Biochemist: The target is a bacterial DUF234 domain-containing protein, or possibly one domain of it: MYKYKSAIEIENFDYVKQIVKRDFSLYSGRFLEKYFCEKLKLKKKYSQIGTYWERANQNEIDILAIDDLEKKIKIAEVKINPKKIDLEILKQKAKKIESKFKAYDIEYLGYSLENM

The starting binder is a nanobody, numbered sequentially along its chain: QVQLVESGGGLVQAGDSLRLSCAASGRTDSTYSAGWFRQALGKEREFVAVINWNGGSTYYTDSVKGRFTISRDNAKNTVYLQMNSLKPEDTAVYYCARSEMGFMGLPHYPQVYDYWGQGTQVTVSS

The predicted pose of the binder on its target:
Amino acid sequence: MYKYKSAIEIENFDYVKQIVKRDFSLYSGRFLEKYFCEKLKLKKKYSQIGTYWERANQNEIDILAIDDLEKKIKIAEVKINPKKIDLEILKQKAKKIESKFKAYDIEYLGYSLENM
Amino acid sequence: QVQLVESGGGLVQAGDSLRLSCAASGRTDSTYSAGWFRQALGKEREFVAVINWNGGSTYYTDSVKGRFTISRDNAKNTVYLQMNSLKPEDTAVYYCARSEMGFMGLPHYPQVYDYWGQGTQVTVSS
Repeated sequence: MYKYKSAIEIENFDYVKQIVKRDFSLYSGRFLEKYFCEKLKLKKKYSQIGTYWERANQNEIDILAIDDLEKKIKIAEVKINPKKIDLEILKQKAKKIESKFKAYDIEYLGYSLENM
Repeated sequence: QVQLVESGGGLVQAGDSLRLSCAASGRTDSTYSAGWFRQALGKEREFVAVINWNGGSTYYTDSVKGRFTISRDNAKNTVYLQMNSLKPEDTAVYYCARSEMGFMGLPHYPQVYDYWGQGTQVTVSS
């Protein structure tokens, strides 16, 4: 469980932002992934939000959000440093998902501390 | 190539238990996630349960939580579905499936599974 689960659960994201900015050296990208996943859940438009990985090549996608009604998928990479986000690499990592969800439109994006 | 064969289906009365088995053959490593789906007559195939190879985490559809348990035996390359407190609504053909992917939040999409069994009928009479 995240240390700040209560603030996320009551939708006080401004409070969470202040704590992360204050304590930046103590947090990892894993916390940031959870933060953005919870923000996506608040939009209440996605049928599923999750992750994907392939063990053999350790290919991992940080966030997958699927809207089955509109047939849209949001694929996101999460980095603390926005300069480490590379959407072309993200598209390469997502090729298996693209092939399995051909009827869906896929949007690729990056999330960082700046997007909080 | 992986071939999946289900067994253990049958006709039972409400309240009974059954254990389904899904034996895999062919040359596979142990990195597959394994799941169970079911299809009642006239309905679409629906997700029942999955066990991920990464840490062995499990997910269940709400209607079977607390009654069904998915497990695996890596030495036998076999996945099980223990079904307790069976209800007539559980009547369906049960399919096992395997995916090269690990999941959180994707297990109910049939298209993410690479290999499927032929199915085994489970019929629960009142």

Where does it sit?

Structural biologist: Its CDR3 lies along a target strand, with Gly102 and Met104 making backbone hydrogen bonds to Trp53 and Thr51. Binder Tyr109 rests against target Gln48, Ile66, Asp68 and Phe101, while Glu100 and Asp114 pair with the target's helical Lys96 and Lys100. CDR1 reaches target Arg55 in a loop. All structures and outcomes here are computed, so real binding may differ.

Biochemist: What do S30G and T31S do in CDR1?

Structural biologist: Predicted binding is essentially unchanged. Position 30 has no lasting contact either way. Ser31, lacking threonine's methyl, only grazes target Arg55, but binder Glu100 now meets that arginine and binder Trp53 meets target Asn57, perhaps compensating. We keep the starting design.

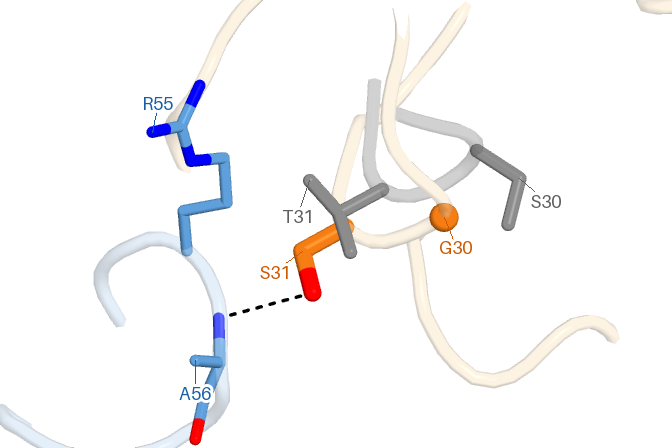
S30G and T31S near target Arg55 and Ala56, with old side chains gray, new ones orange and target residues blue. In every panel, a dashed line is a polar contact in that particular model; the text follows the consensus of the predictions, so the two can differ.

Biochemist: And H108Y in CDR3?

Structural biologist: It is about level by the score, so His108 stays. Tyrosine still leans on target Gln48 but loses histidine's hydrogen bond to it, while binder Thr31 gains one to Arg55.

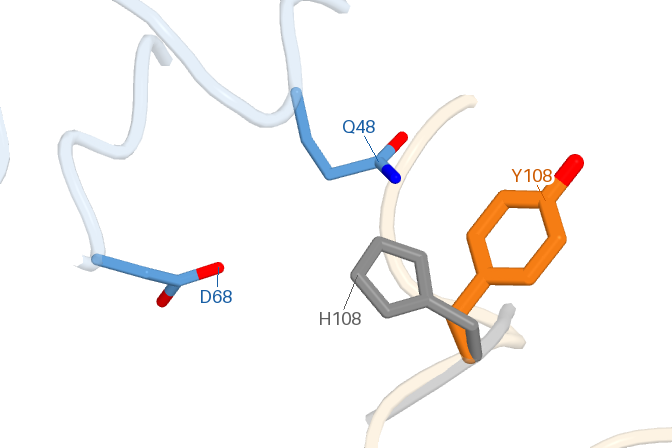
H108Y beside target Gln48 and Asp68.

Biochemist: The next step combines Q111R and D114S in CDR3.

Structural biologist: Predicted affinity decreases, and both are dropped. Ser114 gives up the salt bridge to target Lys100. Arg111 keeps contact with Phe101 and adds Lys100, but brings positive charge near target Lys71. Either edit could be unwelcome among these lysines.

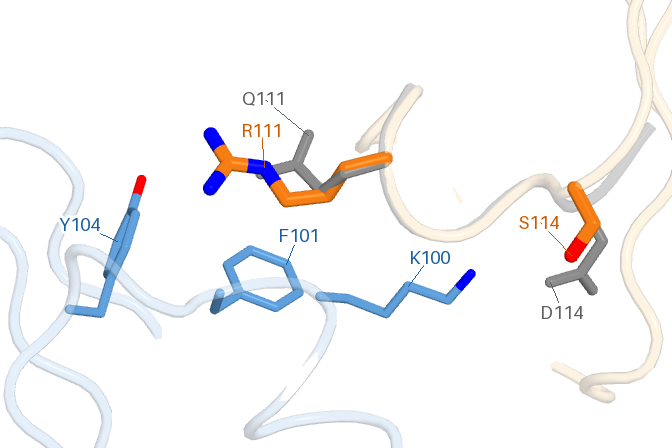
Q111R and D114S with target Lys100, Phe101 and Tyr104.

Biochemist: What about N54L in CDR2?

Structural biologist: Predicted binding stays about the same. Both side chains rest on target Trp53, and a greasier one apparently adds nothing. Asn54 remains.

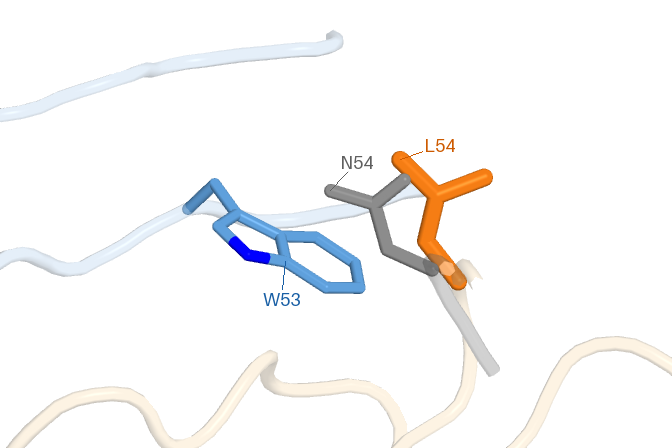
N54L next to target Trp53.

Biochemist: How does H108R fare?

Structural biologist: The design is about as likely to bind, by the model, and the edit isn't kept. Arginine stays against target Gln48, trading the hydrogen bond for a salt bridge to Asp68. This position seems to tolerate quite different large side chains.

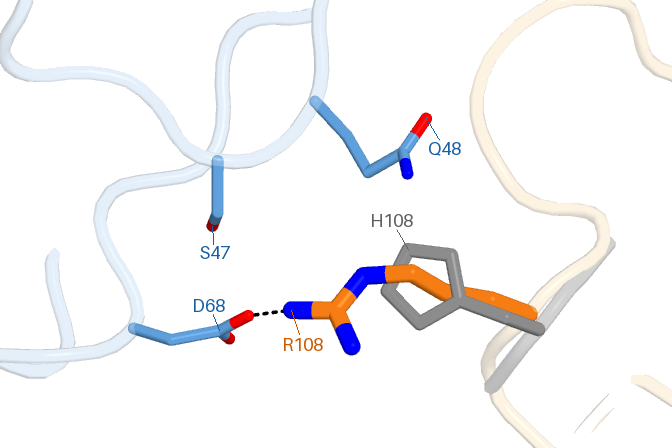
H108R with target Ser47, Gln48 and Asp68.

Biochemist: And E100Q, in CDR3?

Structural biologist: Predicted affinity holds roughly steady. Neutral glutamine loses the salt bridge to target Lys96 and hardly reaches it, suggesting that this pair contributes little. The starting sequence is still the best design so far.

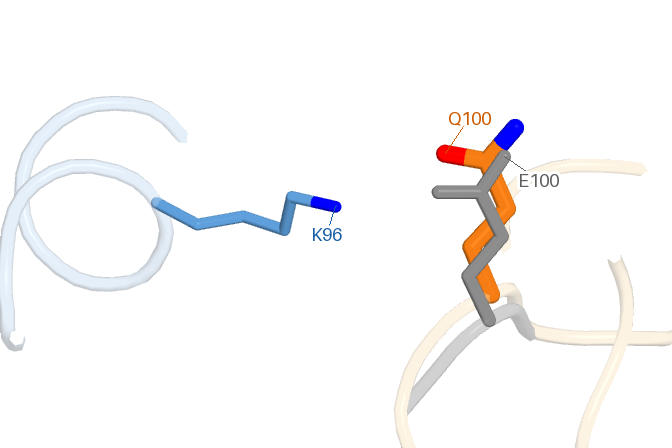
E100Q beside target Lys96.

Biochemist: What happens with Y32V in CDR1?

Structural biologist: Predicted binding is improved, making this the best design so far. Tyr32 has no consistent target contact, whereas valine settles against target Arg55. Binder Asp29 also gains a salt bridge to Arg55, Asn52 meets target Trp53, and Leu106 meets Gln48. The compact side chain may let CDR1 sit closer.

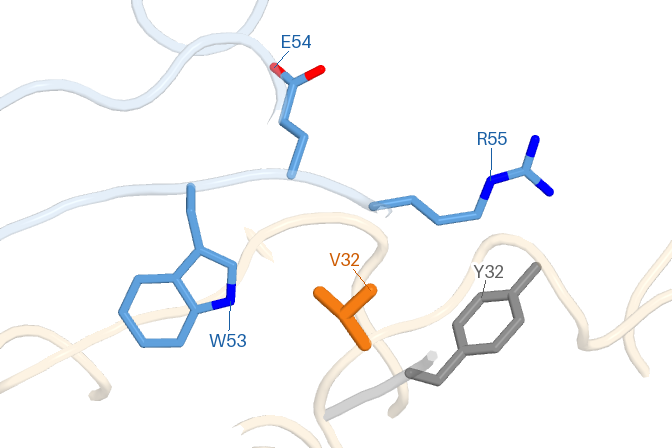
Y32V with target Trp53, Glu54 and Arg55.

Biochemist: Then S30W, in the same loop?

Structural biologist: It is superior by the score and is carried forward. Tryptophan only brushes target Arg55, as serine does, so its own contacts don't explain the gain. Binder Val32 now reaches target Glu54 and Phe103 reaches Leu64, hinting at an indirect effect.

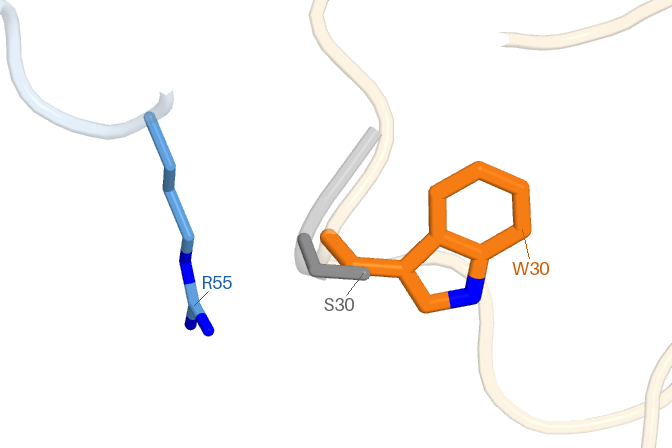
S30W near target Arg55.

Biochemist: What of D29E in CDR1 together with G102Q in CDR3?

Structural biologist: That design is less likely to bind, by the model, so neither stays. The longer Glu29 loses aspartate's salt bridge and backbone hydrogen bond with target Arg55. Gln102 keeps the backbone bond to target Trp53 and adds side-chain contact, but binder Val32, Asn52 and Asn54 each lose a contact. The two edits' effects can't be separated.

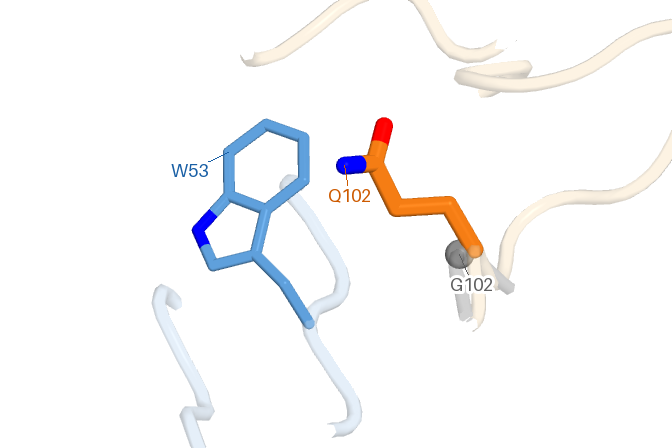
G102Q beside target Trp53.

Biochemist: And V32P?

Structural biologist: Predicted affinity decreases sharply, and we keep Val32. Valine by now nestles against target Trp53, Glu54 and Arg55; proline merely skims Arg55. Binder Trp30 moves against that arginine, but Phe103 and Leu106 lose contacts. Proline's constrained backbone may distort CDR1 and unsettle CDR3, so small size alone seems insufficient.

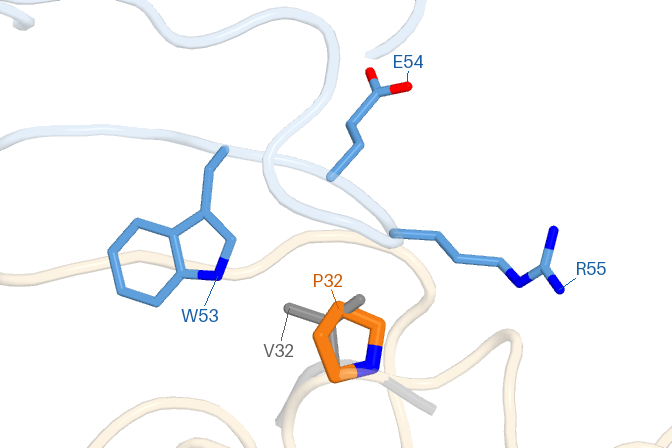
V32P with target Trp53, Glu54 and Arg55.

Biochemist: What does F103L do in CDR3?

Structural biologist: Predicted binding is reduced, so Phe103 stays. Its ring lies against target Tyr52 and Leu64, while leucine leaves both and scarcely reaches Trp53. Binder Met101 also loses target Ile97. Leucine is hydrophobic too, so the ring's reach and flat shape probably matter.

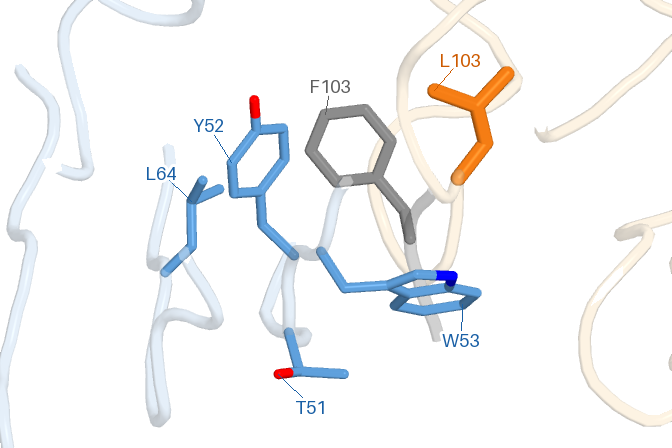
F103L among target Thr51, Tyr52, Trp53 and Leu64.

Biochemist: The next step pairs G105N with L106I, further along CDR3.

Structural biologist: Predicted affinity increases, and this becomes the best design so far. Isoleucine keeps leucine's contacts with target Gln48, Ile49 and Gly50 and adds Leu64 and Ile66, plausibly fitting that hydrophobic patch better. Asn105, like glycine, touches the strand only lightly. This step doesn't show which edit deserves the credit.

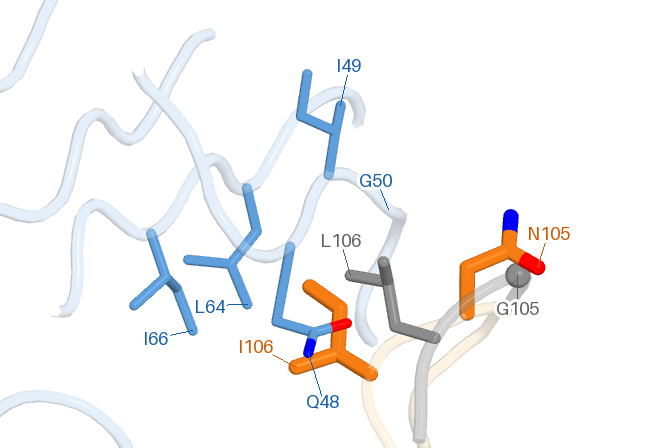
G105N and L106I with target Gln48, Ile49, Gly50, Leu64 and Ile66.

Biochemist: What if that is followed by N105A?

Structural biologist: The result is far inferior by the score, and Asn105 is retained. Alanine sits more closely against target Ile49 and Gly50, yet binder Phe103 loses Tyr52 and Leu64, and Ile106 loses Gln48. Glycine and asparagine both adopt backbone turns that alanine disfavors, so this position may shape the loop for its neighbors.

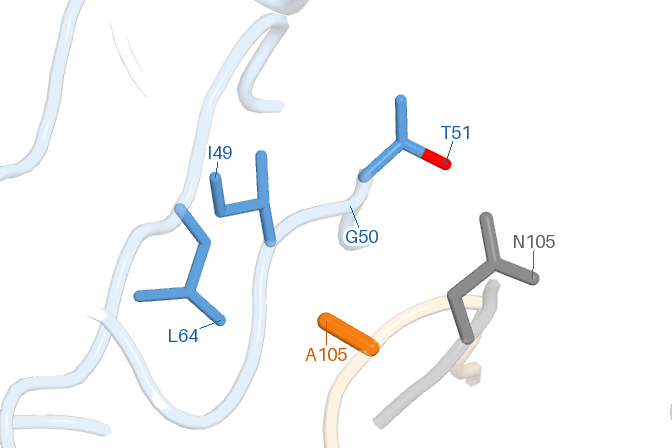
N105A with target Ile49, Gly50, Thr51 and Leu64.

Biochemist: How about F103N with H108Q?

Structural biologist: Predicted binding is greatly reduced, and both are discarded. Gln108 keeps the hydrogen bond to target Gln48 but not the snug contact. Small, polar Asn103 abandons Tyr52 and Leu64, and binder Asp29 loses its hold on Arg55. Given F103L, the missing ring is the likelier cause, though Gln108 may contribute.

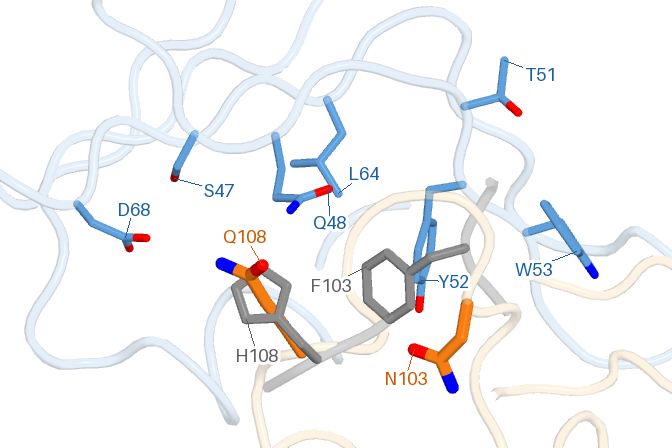
F103N and H108Q with target Ser47, Gln48, Thr51, Tyr52, Trp53, Leu64 and Asp68.

Biochemist: And Q111Y with V112P?

Structural biologist: This design is much less likely to bind, by the model, and neither edit is kept. Gln111 normally rests on target Lys100 and Phe101, and Val112 on Phe101. The variant can't be placed reliably, so its contacts are unknown. Tyrosine's bulk or proline's rigidity might disrupt this end of CDR3.

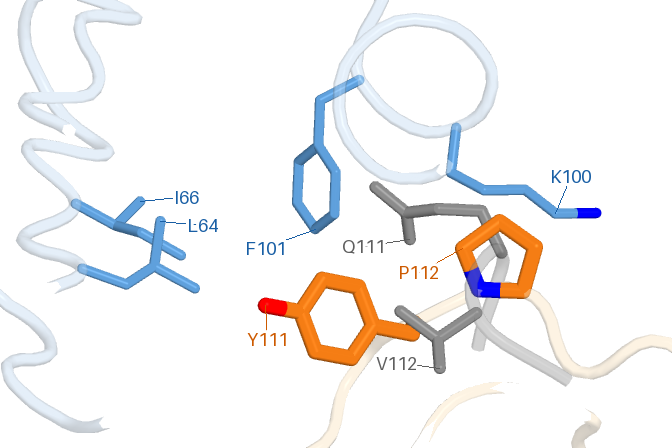
Q111Y and V112P laid onto the earlier design's pose, with target Leu64, Ile66, Lys100 and Phe101.

Biochemist: Which design is best overall?

Structural biologist: The one carrying S30W, Y32V, G105N and L106I. It is far superior to the start by the score, with a confidently predicted interface: QVQLVESGGGLVQAGDSLRLSCAASGRTDWTVSAGWFRQALGKEREFVAVINWNGGSTYYTDSVKGRFTISRDNAKNTVYLQMNSLKPEDTAVYYCARSEMGFMNIPHYPQVYDYWGQGTQVTVSS

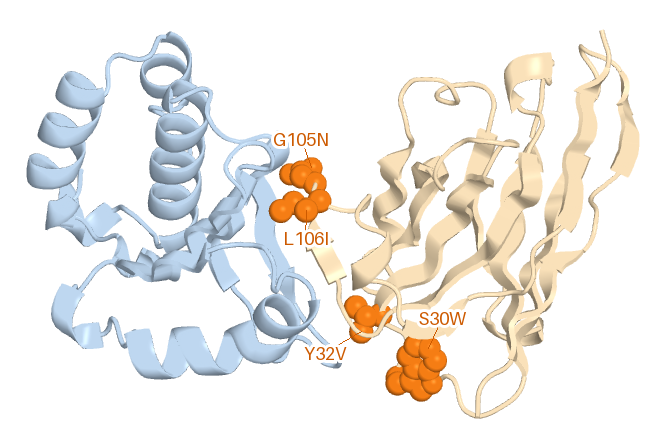
The final complex, with the target pale blue, the binder pale orange and side chains that differ from the start as orange spheres.

Biochemist: So what does this target want from a binder?

Structural biologist: The predictions favor a CDR3 that pairs its backbone with target Thr51 and Trp53, with an aromatic ring at binder position 103 against Tyr52 and Leu64. They favor Asn105 together with a branched, hydrophobic Ile106 reaching Leu64 and Ile66. In CDR1, they favor compact Val32 and short, acidic Asp29 at target Arg55, plus Trp30 for less clear reasons.

Binder Met101 and Tyr109 make broad contacts but are never varied. Gln111 and Val112 on target Phe101, and Asp114 at Lys100, look worth keeping, though, like Asp29, they change only in paired edits. Binder positions 54, 100 and 108 appear tolerant. The predictions argue against proline at 32, alanine at 105 and losing the ring at 103, and more tentatively against proline at 112 or added positive charge near the target's lysines.